A proline sits in a helix on the surface of putative peroxiredoxin-B from Candida boidinii, offering a binder its small, nonpolar ring. Around it lie leucines, a serine and several positively charged side chains, with a loop carrying both acidic and basic residues nearby. Here we follow a 65-residue minibinder at this site as a script makes substitutions, always in the best design so far, which we call the template. All the structures and changes in binding come from computation, and none from experiment.

The target sequence is: APIKRGDRFPTTDDVYYIPPEGGEPGAFELSKFVKTKKFVVVSVPGAFTPPCTEQHLPGYIKNLPRILSKGVDFVLVITQNDPFVLKGWKKELGAADAKKLIFVSDPNLKLTKKLGSTIDLSSIGLGTRSGRLALIVNRSGIVEYAAIENGGEVDVSTAQKIIAKL

The binder starts as: SLVDFFPNVEEALEFMEAVVRRAEREFGRKYRKDELFDYLEEAAERARSAEEAAELLLEKLRSLQ

A model of the two together, with the target as the first chain:
Amino acid sequence: APIKRGDRFPTTDDVYYIPPEGGEPGAFELSKFVKTKKFVVVSVPGAFTPPCTEQHLPGYIKNLPRILSKGVDFVLVITQNDPFVLKGWKKELGAADAKKLIFVSDPNLKLTKKLGSTIDLSSIGLGTRSGRLALIVNRSGIVEYAAIENGGEVDVSTAQKIIAKL
Amino acid sequence: SLVDFFPNVEEALEFMEAVVRRAEREFGRKYRKDELFDYLEEAAERARSAEEAAELLLEKLRSLQ
């Protein structure tokens, strides 16, 4: 079942990123932040795809200061693509130096499966991916708000919708 | 968006925090960062520059004194 408000946010250390200082991919220690940090999660089907690049992520970039000002420690962008792809995509979005907008690879879909949000996009050559959603996770590790898209649209998981719930 | 006036989001954030400090110095009181950031983004929709947005915010705060 998809993650919902009131659920405990799941952890896995099988997620990866390239740290702000650059270099090689490493594990993102998500378990260190669950229950200690307040964060927003944005899960998307794929880096460089037009809906994610043109409709979904720009709002989070433009509104990052507002999101952080409402007590959010960071925004976590999750997708299946590898960390090198995510680094390139973050640069394409104009957000290469946004340290509090963290792009994290879920290459084996372990986190996505725990969130109940896998989507099969094999018919268009993308394989199994993360469905589109946004979450607010509080400092007790509880999902305070969950916006799950019911299809390919960018509707309930926008930055403006999340800001309204912060 | 205010971020559009800057080469990157970090510079926009630095500017927005500086505007909060300007407001606190001018009015002798503390302000909630989240409230002022919201006003600043609203002002930015009508402004031609980041400094114009800051001035619109300060004008709004003067009207509330």

In the starting model, the binder's first helix sets V9, L13 and M16 against that proline, target P65, while binder E10 reaches the target loop from D97 to K99. The second helix lays F37 across target P65, R66 and S69, and its D38 forms salt bridges with target R66 and K70.

## Variant 1: K33S+D34Y+D38Q

Predicted affinity is far lower with K33S+D34Y+D38Q. In the template, binder K33 and D34 rest against target S69, and D34 also meets K70. The variant cannot be placed reliably, so its contacts are unknown. Removing two acids beside target R66 and K70, including the salt-bridging D38, is a plausible cause.

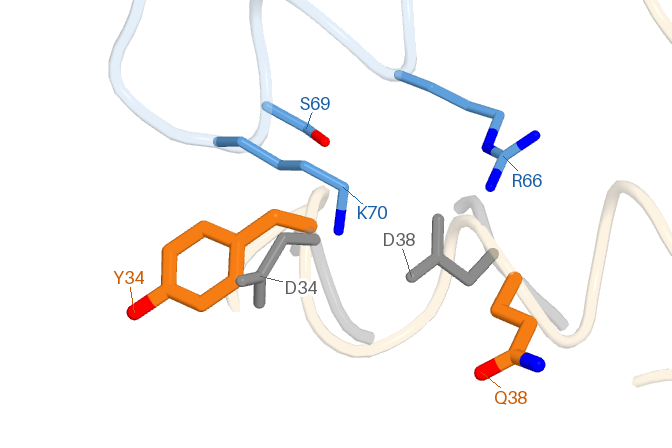
D34Y and D38Q, laid onto the template's pose near target R66, S69 and K70, with old side chains gray, new ones orange and target residues blue. In every panel, a dashed line is a polar contact in that particular model; a bond that most other predictions lack is treated as absent in the text.

## Variant 2: E10Q+F37Y

E10Q+F37Y ranks far worse than the template. Binder E10 hydrogen-bonds to the backbone of target K99, and F37 covers the target helix around P65. Glutamine and tyrosine could in principle do the same jobs, yet no dependable pose emerges, and the old contacts do not explain the loss.

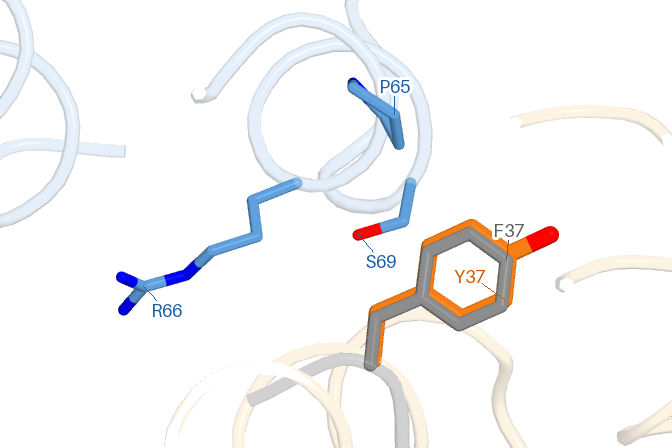
F37Y beside target P65, R66 and S69.

## Variant 3: N8R

On its own, N8R is predicted to destabilize the complex greatly. Binder N8, just before the first helix, hydrogen-bonds to target D97. Arginine might seem a natural partner for an aspartate, but the variant has no convincing position on the target. Perhaps the long side chain fits poorly in this loop despite its complementary charge.

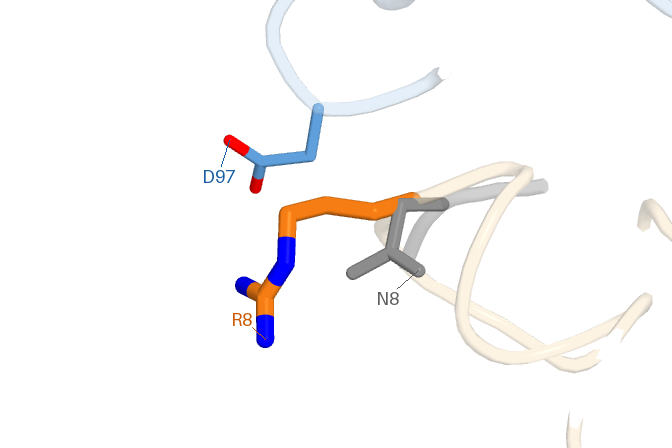
N8R beside target D97.

## Variant 4: F37S+D38R

Computed binding goes down sharply with F37S+D38R. Serine lacks the ring that binder F37 spreads over target P65, R66 and S69, while arginine puts a positive charge where D38 pairs with target R66 and K70. Either could be damaging, and the pose is too uncertain to say more.

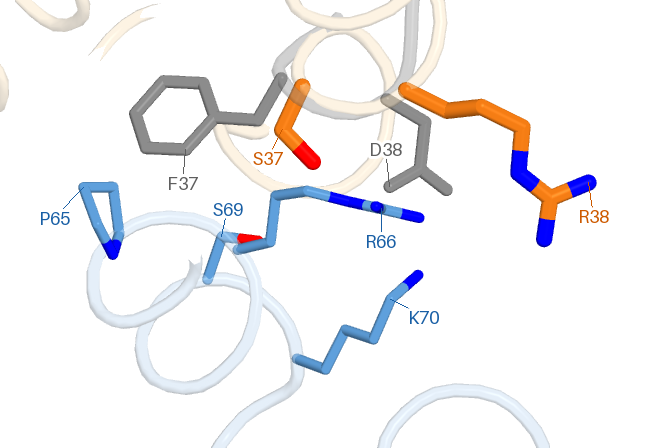
F37S and D38R, overlaid on the template's pose, with target P65, R66, S69 and K70.

## Variant 5: M16F+F37Y+A43G

With M16F+F37Y+A43G, the modelled interaction gets much stronger, and this becomes the template. Binder position 16 trades methionine's contact with target P65 for a phenylalanine against S69. Y37 keeps the partners of F37, and position 43 has no lasting contact before or after.

Elsewhere, binder V9 gains target I61, L13 gains target L68, and D34 forms a backbone-to-backbone hydrogen bond with target S69. Binder S1 and D4 lose their bonds to target K62. This suggests that the two helices settle more snugly, though no single substitution can take the credit.

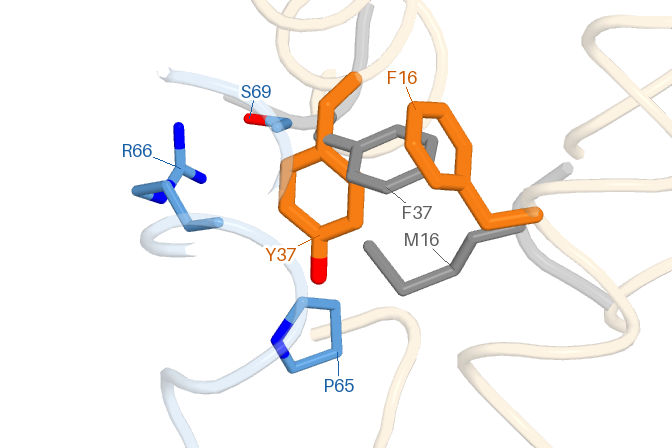
M16F and F37Y with target P65, R66 and S69.

## Variant 6: E10M+L13M

E10M+L13M ranks far worse than the new template. Binder L13 nestles among target L64, P65 and L68, and E10 hydrogen-bonds to the target loop. The new arrangement is uncertain, but methionine is a poor replacement for a polar group at 10, and its flexibility may be a cost at 13.

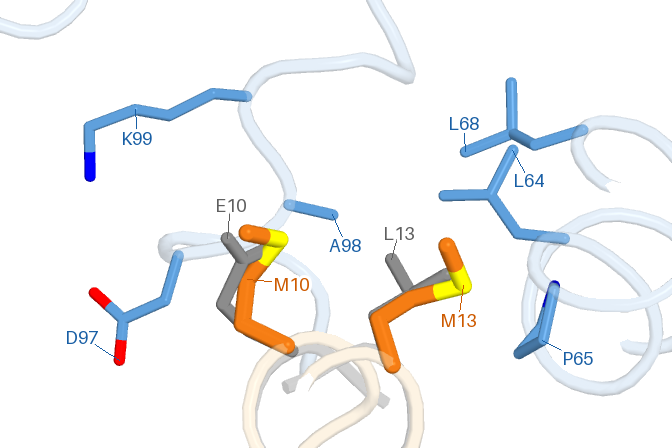
E10M and L13M with target L64, P65, L68 and the D97 to K99 loop.

## Variant 7: L64E

Predicted affinity is essentially unchanged by L64E. This is the binder's own L64, in its third helix, where neither leucine nor glutamate keeps a contact with the target. That probably explains why such a large chemical change matters so little. The template keeps its leucine.

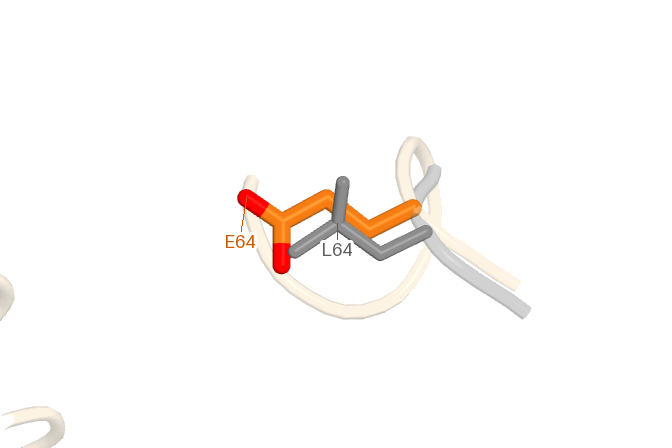
Binder L64E, with no target residue near enough to draw.

## Variant 8: E10D+E41K

The modelled interaction gets much weaker with E10D+E41K, and no reliable pose is found. Aspartate keeps the charge of binder E10 but is one carbon shorter, so it may fall short of the target K99 backbone. Binder E41 only grazes target R66, yet a lysine there could repel it.

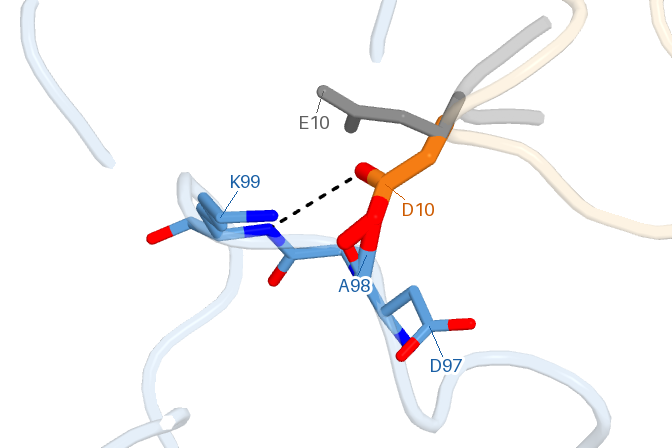
E10D beside target D97, A98 and K99.

## Variant 9: V3Y+L13V+D34Q

V3Y+L13V+D34Q sends computed binding far down. It puts a bulky ring where binder V3 meets target K62 and P65, shortens the side chain facing the target's leucines, and removes the charge that binder D34 pairs with target K70. Without a trustworthy pose, these effects cannot be separated.

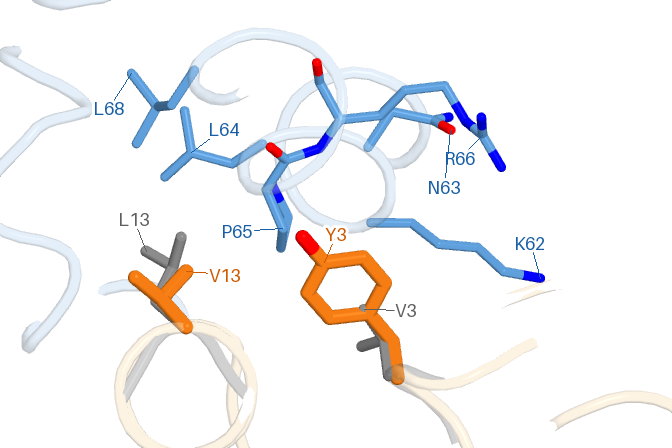
V3Y and L13V, placed on the template's pose, near target K62, L64, P65 and L68.

## Variant 10: S1A+D4A+E10H

S1A+D4A+E10H is predicted to destabilize the complex substantially. Binder S1 and D4 have little or no contact in this template, and the alanines make nothing lasting. H10 hydrogen-bonds to the backbone of target D97 and gives up E10's hold on K99. That shift is the likeliest cause, although it is not tested alone.

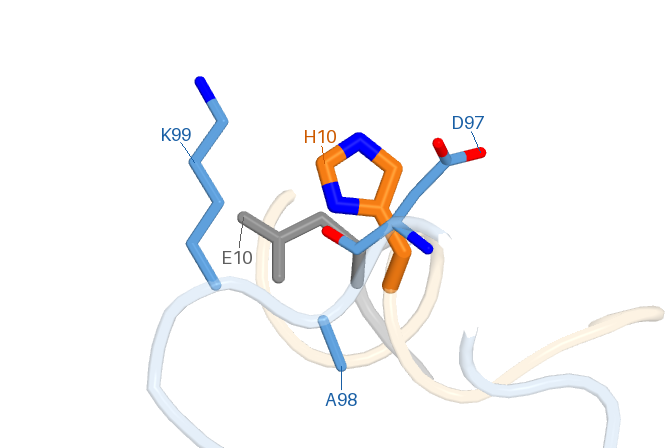
E10H with target D97, A98 and K99.

## Variant 11: E10K+L13V+D38Q

Predicted affinity is much lower for E10K+L13V+D38Q, whose placement is unresolved. Lysine at binder position 10 would bring a positive charge near target K99, and glutamine at 38 cannot keep the salt bridge to target R66. Those changes obscure whatever the smaller valine does at 13.

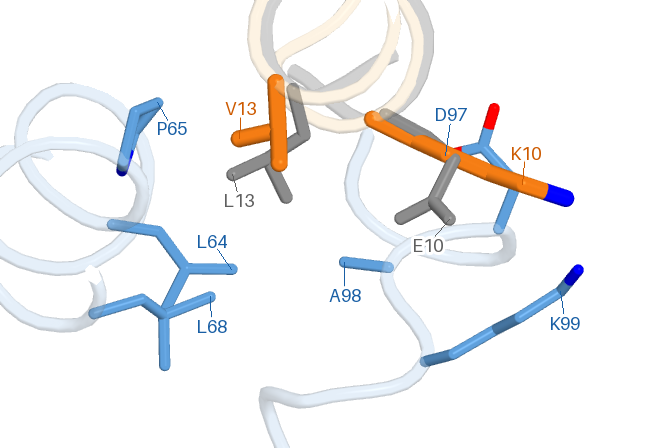
E10K and L13V, superimposed on the template's pose, with target L64, P65, L68, D97 and K99.

## Variant 12: E10R+L13F+F16V

E10R+L13F+F16V ranks far below the template. Three contacts of the binder's first helix change together: the charge reverses beside target K99, a larger ring faces target L64, P65 and L68, and the ring against target S69 disappears. No clear pose survives to show which matters most.

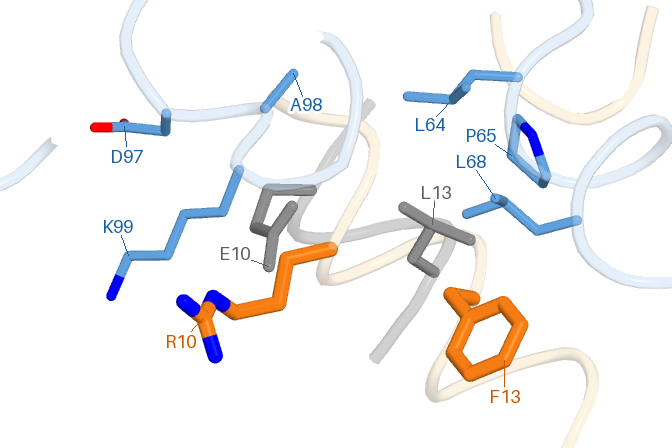
E10R and L13F near target L64, P65, L68, D97 and K99.

## Variant 13: F16W

Computed binding goes down with F16W. The tryptophan hydrogen-bonds to target S69, where phenylalanine simply rests against it, but binder Y37 loses its own contact with that serine. The larger ring seems to disturb its neighbour, so a new hydrogen bond need not be a net gain.

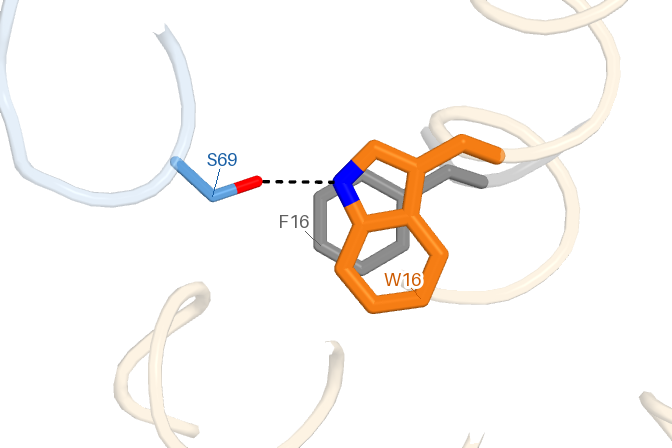
F16W beside target S69.

## Variant 14: S1R+E10D+E41M

With S1R+E10D+E41M, the modelled interaction is far weaker and the binder's position uncertain. Binder S1 and E41 only brush target K62 and R66, but both substitutions make the charge less favorable near those basic residues. Aspartate at 10 may again be too short for the target loop.

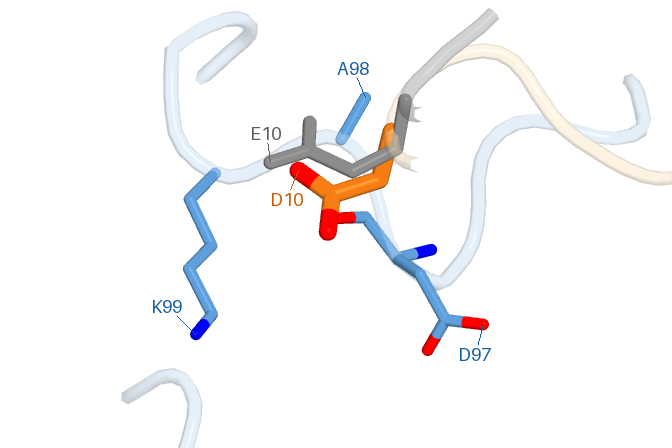
E10D facing target D97, A98 and K99.

## Variant 15: Y37F+E41Y

Y37F+E41Y ranks much worse. Binder F37 still covers target P65, R66 and S69, while Y41 lies against target N63 and R66 and hydrogen-bonds to the K62 backbone. Binder D38 even regains its salt bridge to target K70.

However, binder F16 moves from target S69 to P65, K33 leaves S69, and V9 leaves target I61. This partial return to the starting arrangement may outweigh the added contacts.

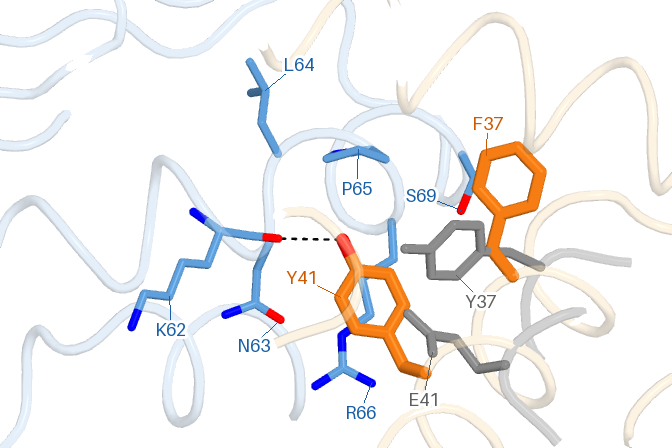
Y37F and E41Y with target K62, N63, P65, R66 and S69.

## Variant 16: E10Q

E10Q is predicted to stabilize the complex and joins the template. Like glutamate, binder Q10 touches target D97 and K99 and hydrogen-bonds to the K99 backbone. A reasonable inference is that it keeps the right reach while removing a negative charge beside D97. The same substitution ranks far worse alongside F37Y in variant 2, so the surrounding sequence appears to matter.

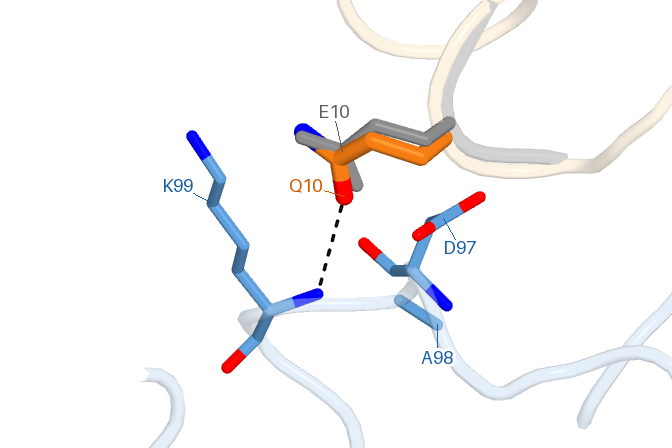
E10Q beside target D97, A98 and K99.

## Variant 17: N8D+K33G

Predicted affinity falls steeply with N8D+K33G. Binder D8 hydrogen-bonds to the backbone of target A96 and D97, but brings its charge close to the acidic D97 side chain. G33 hardly reaches target S69, which K33 rests on. Binder V9 gains target G94 and A95 while losing P65, and F16 loses target S69, suggesting a drift toward the loop at the helix's expense.

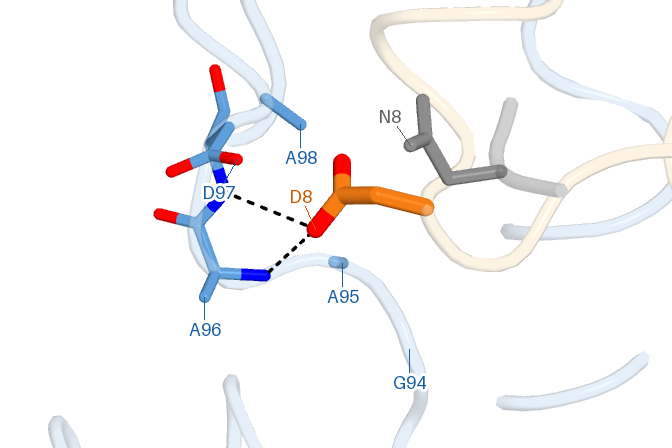
N8D with the target stretch from G94 to A98.

## Variant 18: E41L

E41L alone makes the modelled interaction much weaker. Both side chains merely skim target R66, so direct contacts do not explain the drop. Binder E41 may contribute a longer-range attraction to this basic patch, which would fit the poor showing of the variants carrying lysine, methionine or tyrosine here.

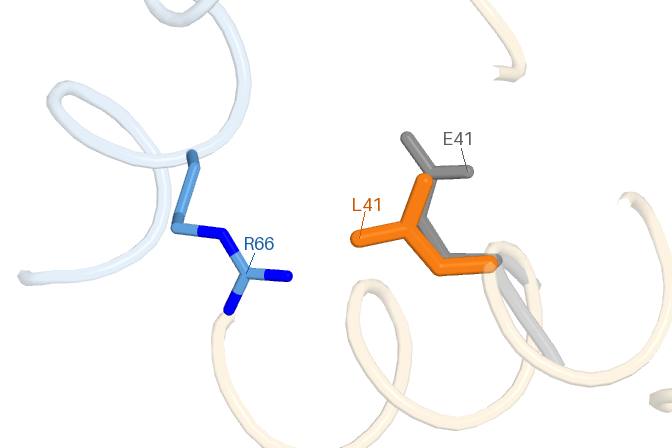
E41L beside target R66.

## Variant 19: L13V+E35I

Computed binding goes up with L13V+E35I, and both substitutions are kept. Binder V13 touches target L64 as well as P65 and L68, the partners of L13 in this template. Position 35 holds no steady contact either way. Binder E14 gains a salt bridge with target K99, while D34 loses some packing against target S69 but keeps their backbone hydrogen bond.

Valine may let the first helix sit closer, though E35I could also contribute. The losses in variants 9 and 11, which include L13V, may therefore come from their other substitutions or their different template.

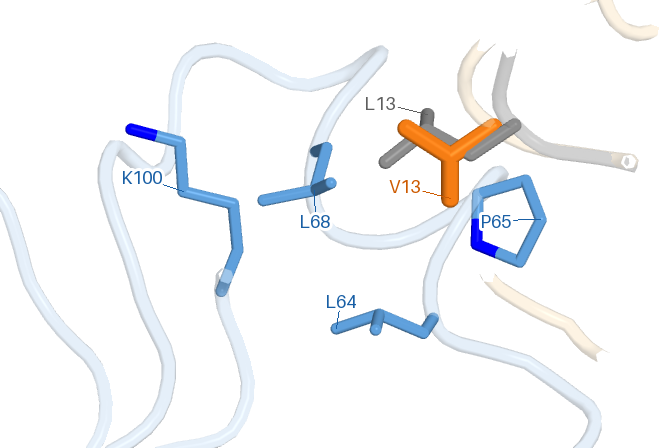
L13V with target L64, P65, L68 and K100.

## What the target asks of a binder

The best design overall is variant 19, which carries E10Q+L13V+M16F+E35I+F37Y+A43G, ranks far better than the start and has a confidently predicted interface.

Its sequence is: SLVDFFPNVQEAVEFFEAVVRRAEREFGRKYRKDILYDYLEEGAERARSAEEAAELLLEKLRSLQ

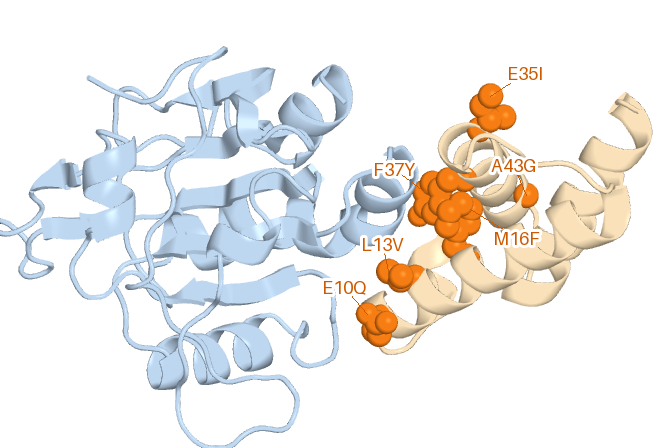
The final complex, with the target pale blue, the binder pale orange and side chains that differ from the start as orange spheres.

The predictions favor nonpolar cover around target P65. Binder V3, V9 and V13 all touch it, with V9 and V13 extending over the patch formed by target I61, L64 and L68. Aromatic rings at binder positions 16 and 37 complete the cover, with phenylalanine on target S69 and tyrosine across P65, R66 and S69, although their benefit is seen only in combination.

At the edges, the models prefer polar side chains of suitable length and charge. Glutamine does best at binder position 10, hydrogen-bonding to the target K99 backbone, while binder K33 rests on target S69. Acids answer the target's basic residues: binder E14 pairs with K99, D34 with K70 and D38 with R66, and E41 is worth keeping despite its faint contact.

The predictions argue against removing the acids that face target R66 and K70, placing arginine at binder position 8, or enlarging F16 to tryptophan. Variants with a shorter, nonpolar or basic residue at position 10 also rank poorly, though always with other substitutions present. Extra hydrogen bonds are not favored when they come at the cost of packing around target P65 and S69.